A minibinder for a ferritin family protein from Geoalkalibacter

Target sequence: MNTLLKICCEVERTVAAIYHQLAEDQTLSLEVRSMFRELARDEEDHAIQLECALEVPRELMESQVEVDAALGKAQSLLEKARLILDGLERHPISQADVLKISMELEKNFREMHLFALVTFPDEKTKKMFSRFARYEADHLALLKTFRKGYAPVS

Starting binder sequence: KPKTFEEKKKEIRENWRKFEELLAKSSSVSEEEKEELRQKFFYLNLMHLLDEDDDDYEERMAELVKEVQ

Predicted complex (target, then binder):
Amino acid sequence: MNTLLKICCEVERTVAAIYHQLAEDQTLSLEVRSMFRELARDEEDHAIQLECALEVPRELMESQVEVDAALGKAQSLLEKARLILDGLERHPISQADVLKISMELEKNFREMHLFALVTFPDEKTKKMFSRFARYEADHLALLKTFRKGYAPVS
Amino acid sequence: KPKTFEEKKKEIRENWRKFEELLAKSSSVSEEEKEELRQKFFYLNLMHLLDEDDDDYEERMAELVKEVQ
Repeated sequence: MNTLLKICCEVERTVAAIYHQLAEDQTLSLEVRSMFRELARDEEDHAIQLECALEVPRELMESQVEVDAALGKAQSLLEKARLILDGLERHPISQADVLKISMELEKNFREMHLFALVTFPDEKTKKMFSRFARYEADHLALLKTFRKGYAPVS
Repeated sequence: KPKTFEEKKKEIRENWRKFEELLAKSSSVSEEEKEELRQKFFYLNLMHLLDEDDDDYEERMAELVKEVQ
């Protein structure tokens, strides 16, 4: 149980690092960089909430099948996020492609949170993962707006 | 029909190996152009890993290979 929360926290921090790097990428427009800065802050806040959840003692009473599925999704996403972060340092990608990658990342991220949600019996933890999934849905909608070429000022 | 993450990783490693072999053999592409092609290759493989419904991967990989030649 604590293993799943730890992996989810590492995913949040790795994705925050991706978005921070994009927020600093001078080849991206000011509006896109500002958007990534907001996304990074959201993921940092989620990491803090997961750290707080790790400090609460829990009794484990979960289906092993559901836990294994959630661990698989979280581990897979962590590996994908690390590949993106490492690659972005070496391989500049156009703004259009960065937006596409970010949209797919958010879809993967939302799926991870929904899988994690069903493994916990307590409503507080379920609500936390539900909120995280809602944030990814909002992030996806925002990314779609920028991909269509609509700037917030236009 | 959807490939698993592990199946996609195997595929990407093999295609990376083949692509680097083609770059090494190419005399028609400058070192700067080779680096641009590596960037396109990286993007293509990231999308393949992230998008469960990436039906275009094979076609786009073939296009990229033509640019090396």

The target is a ferritin family protein from Geoalkalibacter, and the sequence shown may be only one domain of it. The site consists of two helical stretches, Ser76 to Arg90 and Asp97 to Asn108, joined by a loop carrying His91, Pro92 and Ile93. Hydrophobic residues such as Leu83, Ile84 and Ile101 lie among charged ones, including Glu79, Lys80, Asp97, Lys100 and Glu104. The binder has 69 residues in three helices, so every residue numbered above 69 here belongs to the target. Everything said here about structures and binding comes from computed predictions, not measurements.

In the starting design, the binder's first helix places Phe5 against Ser76, Glu79 and Lys80, and Lys9 forms a salt bridge with Glu79. Its second helix runs across the site, presenting Gln39, Phe42, Tyr43, Leu46, Met47 and Leu50. Three acidic binder residues sit near target glutamates: Glu6 near Glu79, Asp51 near Glu104 and Glu52 near Glu111. Each mutant is made from, and compared with, the baseline, meaning the best design up to that point.

Changing Leu50 to Asn is disfavored by the calculation. Leu50, at the end of the binder's second helix, rests against the target's Ile84 and Glu104 and makes a backbone hydrogen bond with Asn108. With Asn there, the binder can no longer be placed reliably on the target. Asn is similar in size to Leu but polar, so it is probably a poor cover for the hydrocarbon side chain of Ile84.

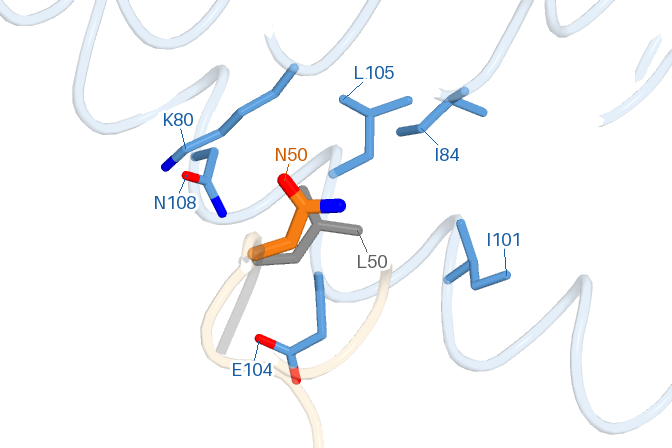
Leu50 to Asn, overlaid on the baseline pose near target Ile84, Glu104 and Asn108, with the old side chain in gray, the new one in orange and target residues in blue. In every panel, a dashed line is a polar contact in that particular model; a bond that most other predictions lack is treated as absent in the text.

The next mutant, Leu50 to Phe, is disfavored as well. It too lacks a dependable binding pose, although Phe is hydrophobic. This suggests that shape matters along with hydrophobicity: a broad, rigid ring may not fit where the branched tip of Leu lies between Ile84 and Glu104. The baseline keeps Leu50.

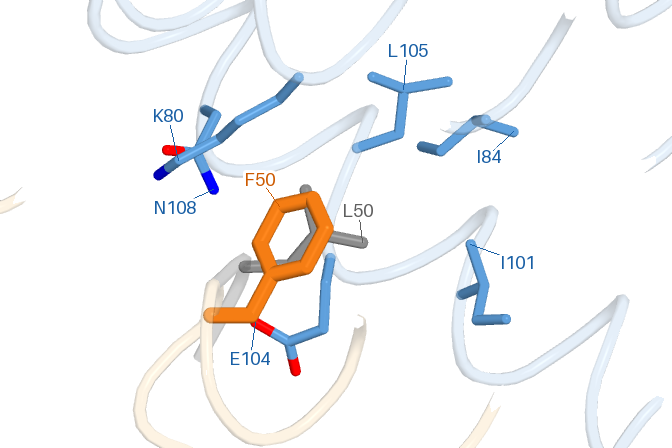
Leu50 to Phe, with target Ile84, Glu104 and Asn108 among the residues drawn.

Leu46 to Ile is favored by the calculation. One helical turn before position 50, Leu46 touches only the target's Ile84, whereas Ile keeps that contact and also reaches Leu83 and Ile101. The two side chains have the same atoms, but Ile branches closer to the backbone. That shape appears to suit this hydrophobic patch, bridging both target helices without added bulk. Ile46 enters the baseline.

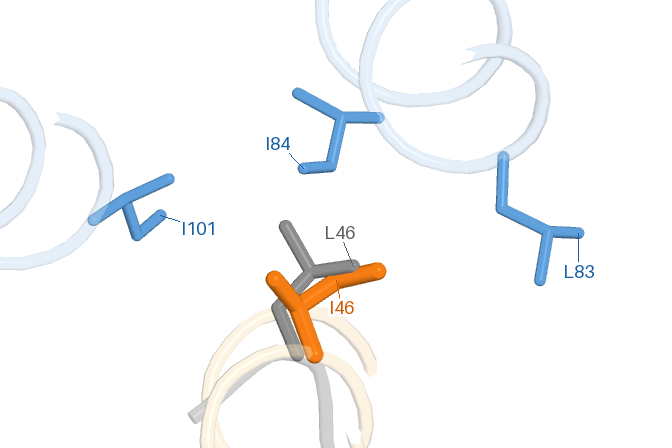
Leu46 to Ile, beside target Leu83, Ile84 and Ile101.

The calculation also favors Phe42 to Leu. Both side chains lie against the target's Gly87, His91 and Ile93, where the first helical stretch turns into the loop. The differences appear elsewhere: binder Lys9 and Leu49 now touch Leu83, while Gln39 loses its contact with His91 and Leu50 loses one with Lys80. Glycine has no side chain and lets a partner approach closely, so the smaller Leu may allow the binder to settle further onto Leu83. Leu42 is carried forward alongside Ile46.

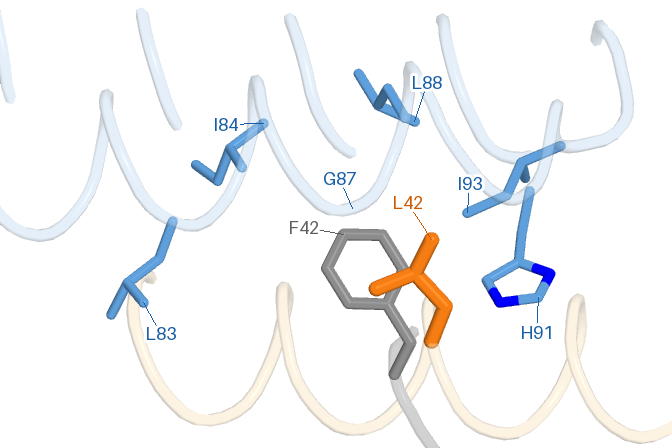
Phe42 to Leu, with target Gly87, His91, Ile93 and their neighbors.

Met47 to Asp is strongly disfavored. In the baseline, Met47 extends from the second helix over the target's Lys100, Ile101 and Glu104, and the mutant has no trustworthy placement. Met is long, flexible and uncharged, which suits both Ile101 and the hydrocarbon stems of the charged residues around it. Asp probably gives up that coverage while bringing a negative charge close to Glu104.

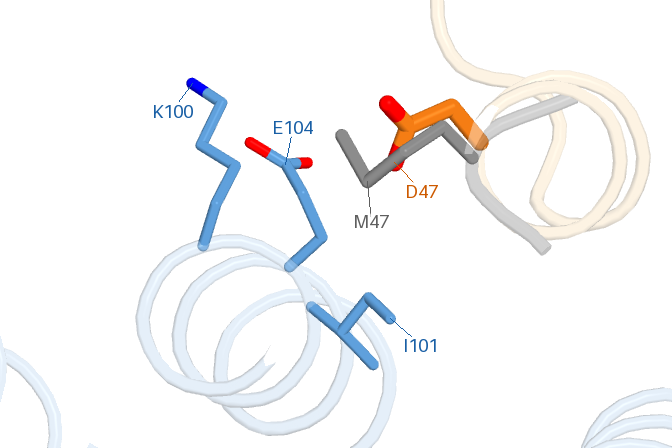
Met47 to Asp, superimposed on the baseline pose beside target Lys100, Ile101 and Glu104.

With Asp51 changed to Pro, the mutant is again strongly disfavored. Asp51 sits in the loop just after the binder's second helix, close to the like charge of the target's Glu104. Pro removes that charge, yet the predicted complex becomes uncertain. Proline restricts the backbone and has no amide hydrogen to donate, so it may distort the end of the helix, where Leu50 meets Asn108.

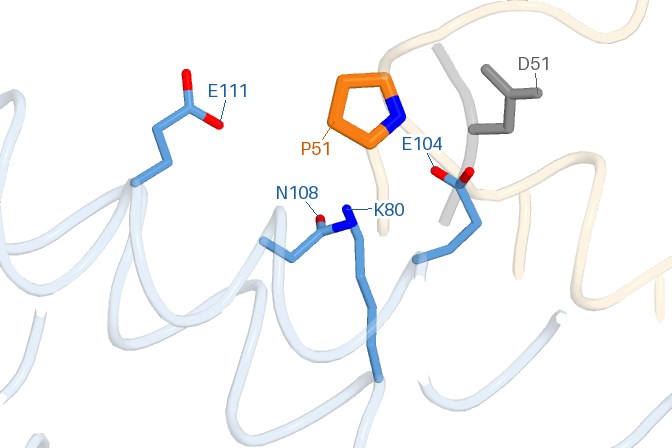
Asp51 to Pro, overlaid on the baseline pose near target Glu104, Asn108 and Glu111.

Leu50 to Arg is strongly disfavored by the calculation. In the current baseline, Leu50 contacts the target's Leu105 as well as Ile84 and Glu104, and retains the backbone hydrogen bond with Asn108. Arg could in principle pair with Glu104, but no reliable pose emerges. Taken with the Asn and Phe mutants, this points to a spot that suits a compact, nonpolar side chain.

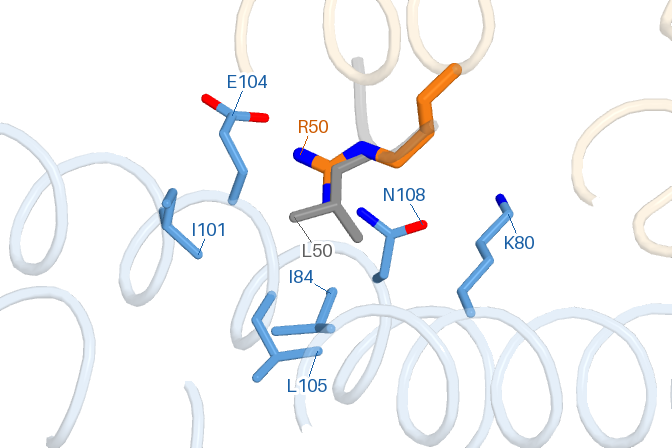
Leu50 to Arg, placed on the baseline pose among target Ile84, Glu104, Leu105 and Asn108.

The calculation strongly disfavors Tyr43 to Pro. The binder's Tyr43 lies across Asp97, Lys100 and Ile101 of the target, and without it the binder's position is unresolved. Two effects are plausible and cannot be separated here: the broad aromatic surface is lost, and a proline in the middle of the second helix is likely to bend the main binding element.

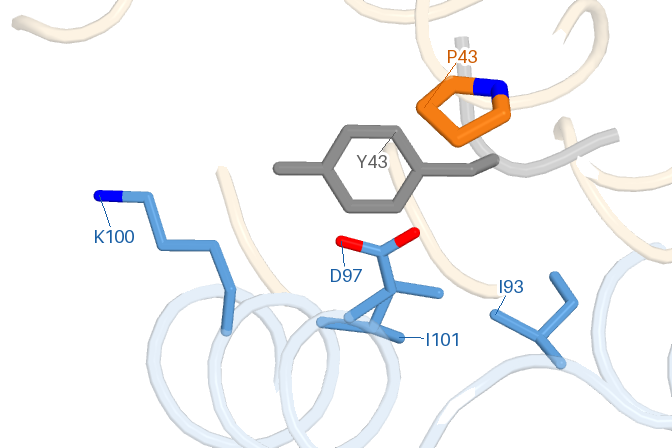
Tyr43 to Pro, superimposed on the baseline pose near target Asp97, Lys100 and Ile101.

Arg38 to Glu is strongly disfavored too. Either side chain reaches from the second helix to the target's His91, and the only contact lost is between binder Met47 and Lys100, so the contacts do little to explain so large an effect. One possibility is that reversing the charge upsets an already acidic stretch of the binder, with Glu35 a turn away. Arg38 stays.

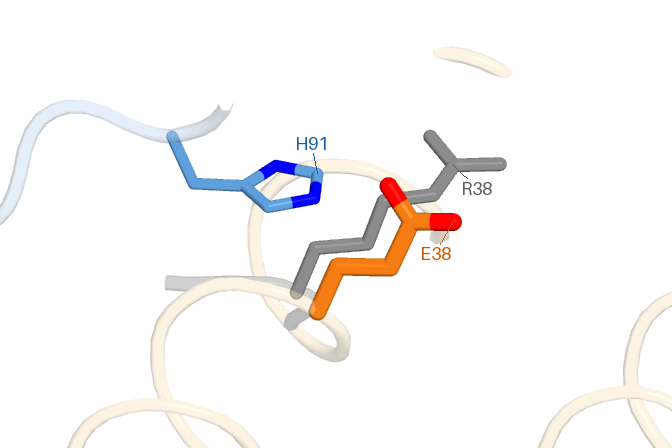
Arg38 to Glu, next to target His91.

A mutant combining Phe5 to Ile, Leu37 to Tyr and Asp51 to Thr is favored by the calculation. In the first helix, Ile5 keeps the contact that Phe made with the target's Lys80 but gives up Ser76 and Glu79. Position 37, in the second helix, makes no lasting contact with the target as either Leu or Tyr. Thr51 only grazes Glu104 and removes the like charge that Asp held there, without the backbone restriction of Pro. Relief of that repulsion is a reasonable explanation, but no change is tested alone, so none can take the credit. Met47 loses Lys100 here too, which suggests that this contact is dispensable. All three changes join the baseline.

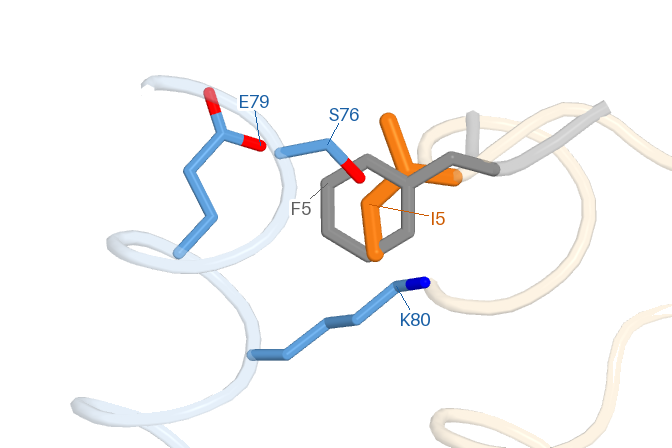
Phe5 to Ile, beside target Ser76, Glu79 and Lys80.

Together, Ile5 to Leu, Met47 to Gln and Asp55 to Glu are strongly disfavored. In the baseline, Ile5 touches the target's Lys80, Met47 covers Ile101 and Glu104, and the loop residue Asp55 has no regular partner on the target. The mutant cannot be positioned with any certainty. A polar amide against Ile101 is a plausible cause, in keeping with the Asp mutant at position 47, though the other two changes may contribute.

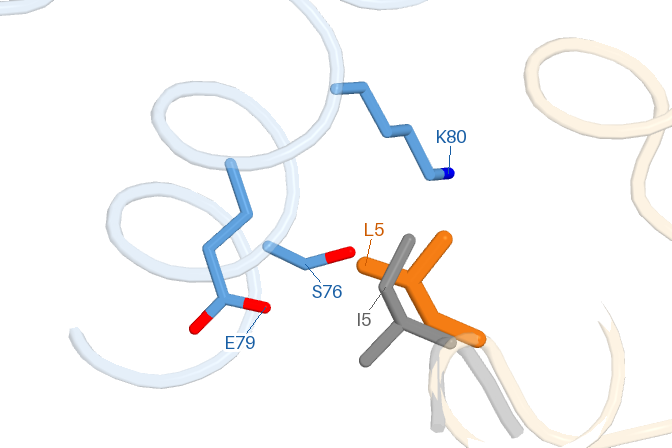
Ile5 to Leu, overlaid on the baseline pose near target Ser76, Glu79 and Lys80.

Glu11 to Ile is strongly disfavored by the calculation. Neither residue at this first-helix position makes steady contact with the target, and binder Leu42 even gains a contact with Leu88. The interface does not account for the result. The cause may lie within the binder, where a charged residue that suits helices is replaced by a hydrophobic one that suits them less well.

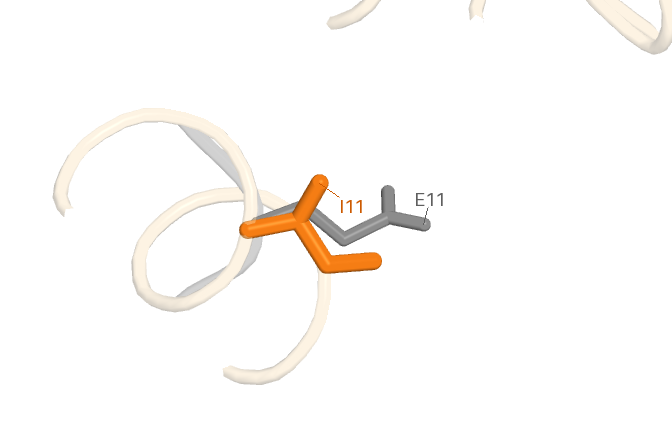
Glu11 to Ile, with no target residue near enough to be drawn.

At the neighboring position, Ile12 to Phe is also strongly disfavored. Neither side chain engages the target. Binder Leu42 again picks up Leu88, and Glu6 is no longer close to the like charge of Glu79. Both shifts look harmless or helpful, so they leave the outcome unexplained; the larger ring may disturb how the binder's own helices fit together.

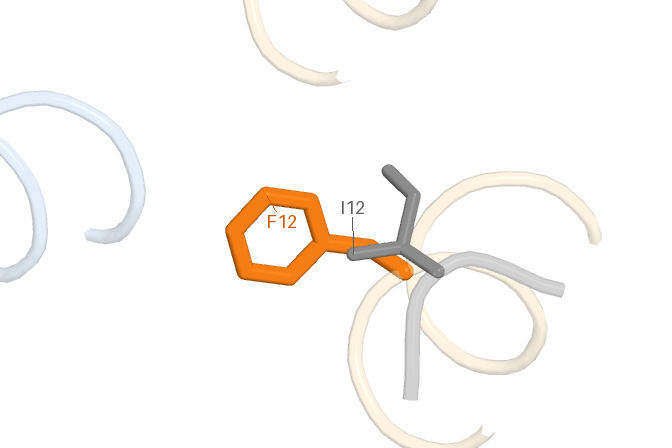
Ile12 to Phe, at a position with no target residue close enough to show.

The calculation strongly disfavors the combination of Trp16 to Phe, Arg38 to Tyr and Tyr43 to Thr. Trp16 reaches from the first helix to the target's His91, which the smaller Phe no longer does, while Tyr38 preserves the His91 contact made by Arg. Thr43 touches Asp97 and forms a hydrogen bond with it, but leaves Lys100 and Ile101. Elsewhere, binder Met47 regains Lys100, and Arg60 comes near that residue's like charge. The new hydrogen bond apparently cannot offset the lost aromatic coverage and possible repulsion, but the blame cannot be assigned to a single change.

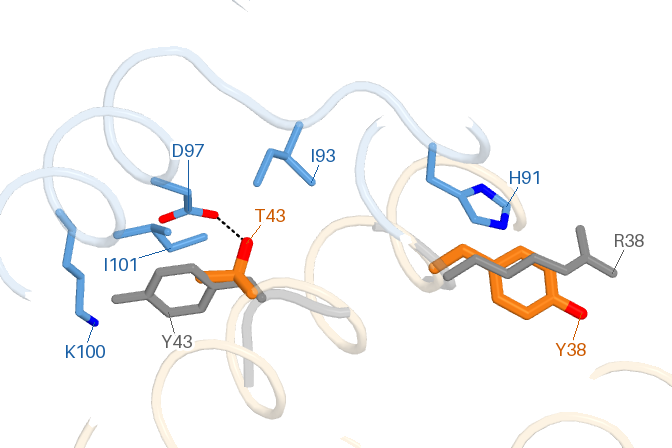
Tyr43 to Thr and Arg38 to Tyr, with target His91, Asp97, Lys100 and Ile101.

Glu52 to Asp is neither favored nor disfavored. In the current baseline, this loop residue has no consistent contact with the target, and Asp makes none either, although binder Thr51 now rests against Glu104. Shortening the side chain while keeping its charge seems to matter little here. The baseline retains Glu52.

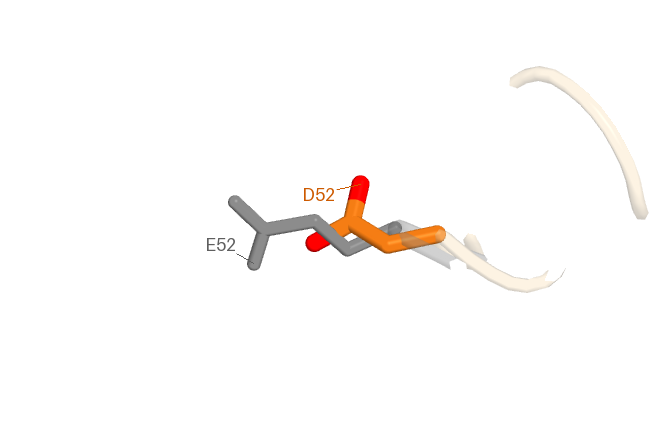
Glu52 to Asp, with no target residue within drawing distance.

Val68 to Ile likewise leaves the prediction about where it was. The position is near the end of the binder's third helix, and neither residue meets the target. A conservative change away from the interface is expected to have little effect, and Val68 is kept.

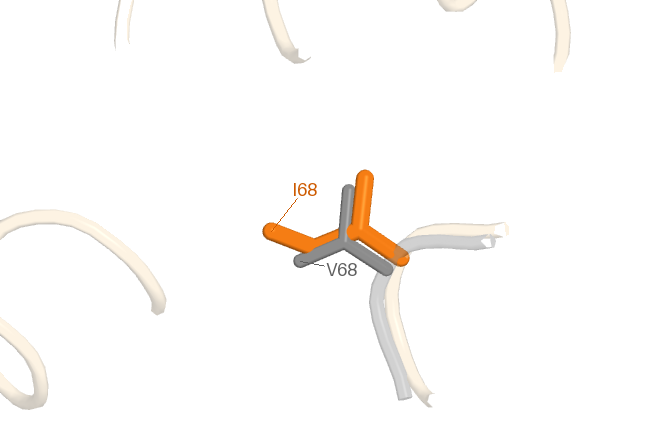
Val68 to Ile, shown without target residues because none is close enough.

A mutant carrying Ser27 to Gly, Tyr43 to Phe and Met47 to Asp is strongly disfavored. Ser27 lies in a binder loop without steady target contact, whereas Tyr43 and Met47 share the target's Ile101 and between them cover Asp97, Lys100 and Glu104. No credible pose results. Since Asp47 alone had the same effect in an earlier baseline, this mutant says little about Gly27 or about the hydroxyl of Tyr43.

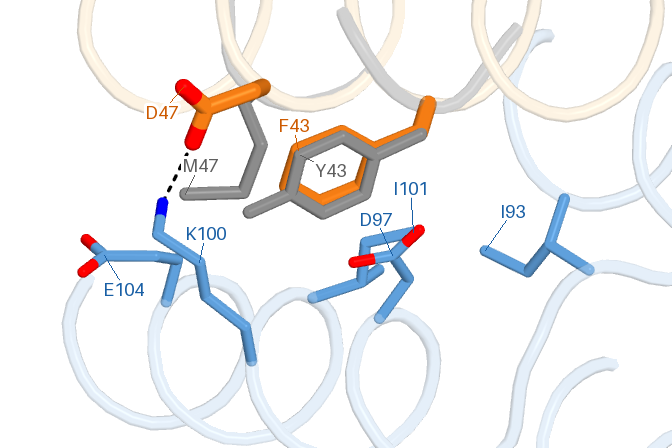
Tyr43 to Phe and Met47 to Asp, with target Asp97, Lys100, Ile101 and Glu104.

Met47 to Asp, made on its own in the current baseline, is strongly disfavored by the calculation. Met47 contacts the target's Ile101 and Glu104, and replacing it once more leaves the complex poorly defined. This change is therefore enough to account for the preceding result. It also suggests that removing the nearby negative charge at position 51 does not make room for one at position 47.

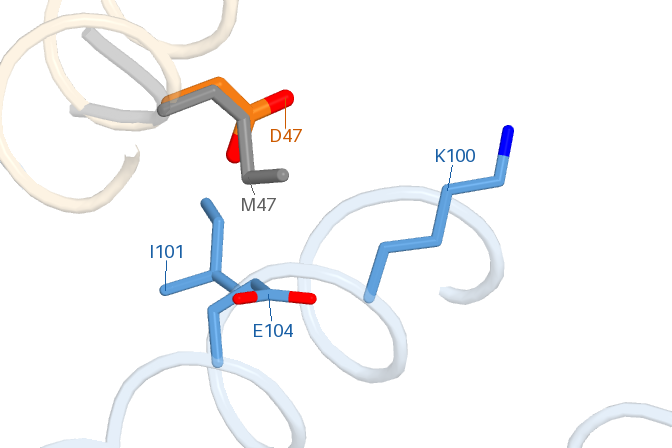
Met47 to Asp, laid over the baseline pose beside target Lys100, Ile101 and Glu104.

The best design overall differs from the start by Phe5 to Ile, Leu37 to Tyr, Phe42 to Leu, Leu46 to Ile and Asp51 to Thr. The calculation strongly favors it over the starting binder and predicts its interface with confidence.

Final binder sequence: KPKTIEEKKKEIRENWRKFEELLAKSSSVSEEEKEEYRQKFLYLNIMHLLTEDDDDYEERMAELVKEVQ

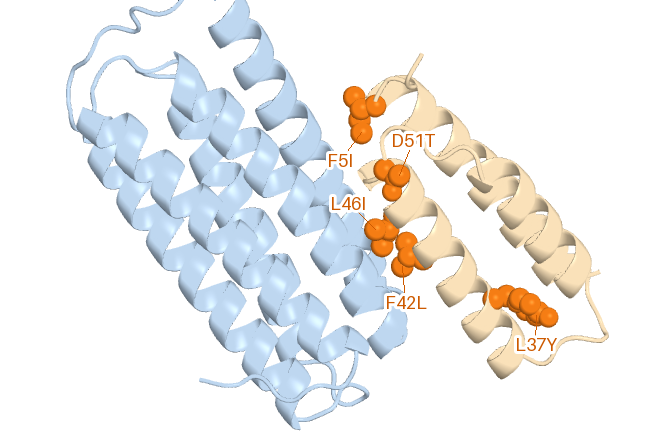
The whole final complex, with the target in pale blue, the binder in pale orange and the side chains that differ from the start as orange spheres.

For this target, the predictions favor an unbroken second helix with a closely fitted hydrophobic face. Position 42 does better with Leu than Phe against the target's Gly87, His91 and Ile93. Position 46 prefers Ile, spanning Ile84 and Ile101, and position 50 prefers Leu against Ile84, Glu104 and Leu105, with a backbone hydrogen bond to Asn108. The surface around Ile101 appears to want large, uncharged side chains, supplied by binder Tyr43 and Met47.

Other contacts border this face in the final model, though most are not tested individually. Binder Lys9 pairs with Glu79 and joins Leu49 against Leu83, while Ile5 touches Lys80 and Leu49 makes a backbone hydrogen bond with it. At the target's loop, binder Trp16 and Arg38 lie against His91, Glu35 forms a hydrogen bond with it, and Gln39 forms one with the backbone of Pro92. Neutral Thr at position 51 is compatible with the nearby Glu104.

The predictions argue against Asp at binder position 47, against Asn, Phe or Arg at 50, against Pro at 43 or 51, and against reversing the charge of Arg38. They also favor keeping Glu11 and Ile12, which seem to matter despite lying outside the interface.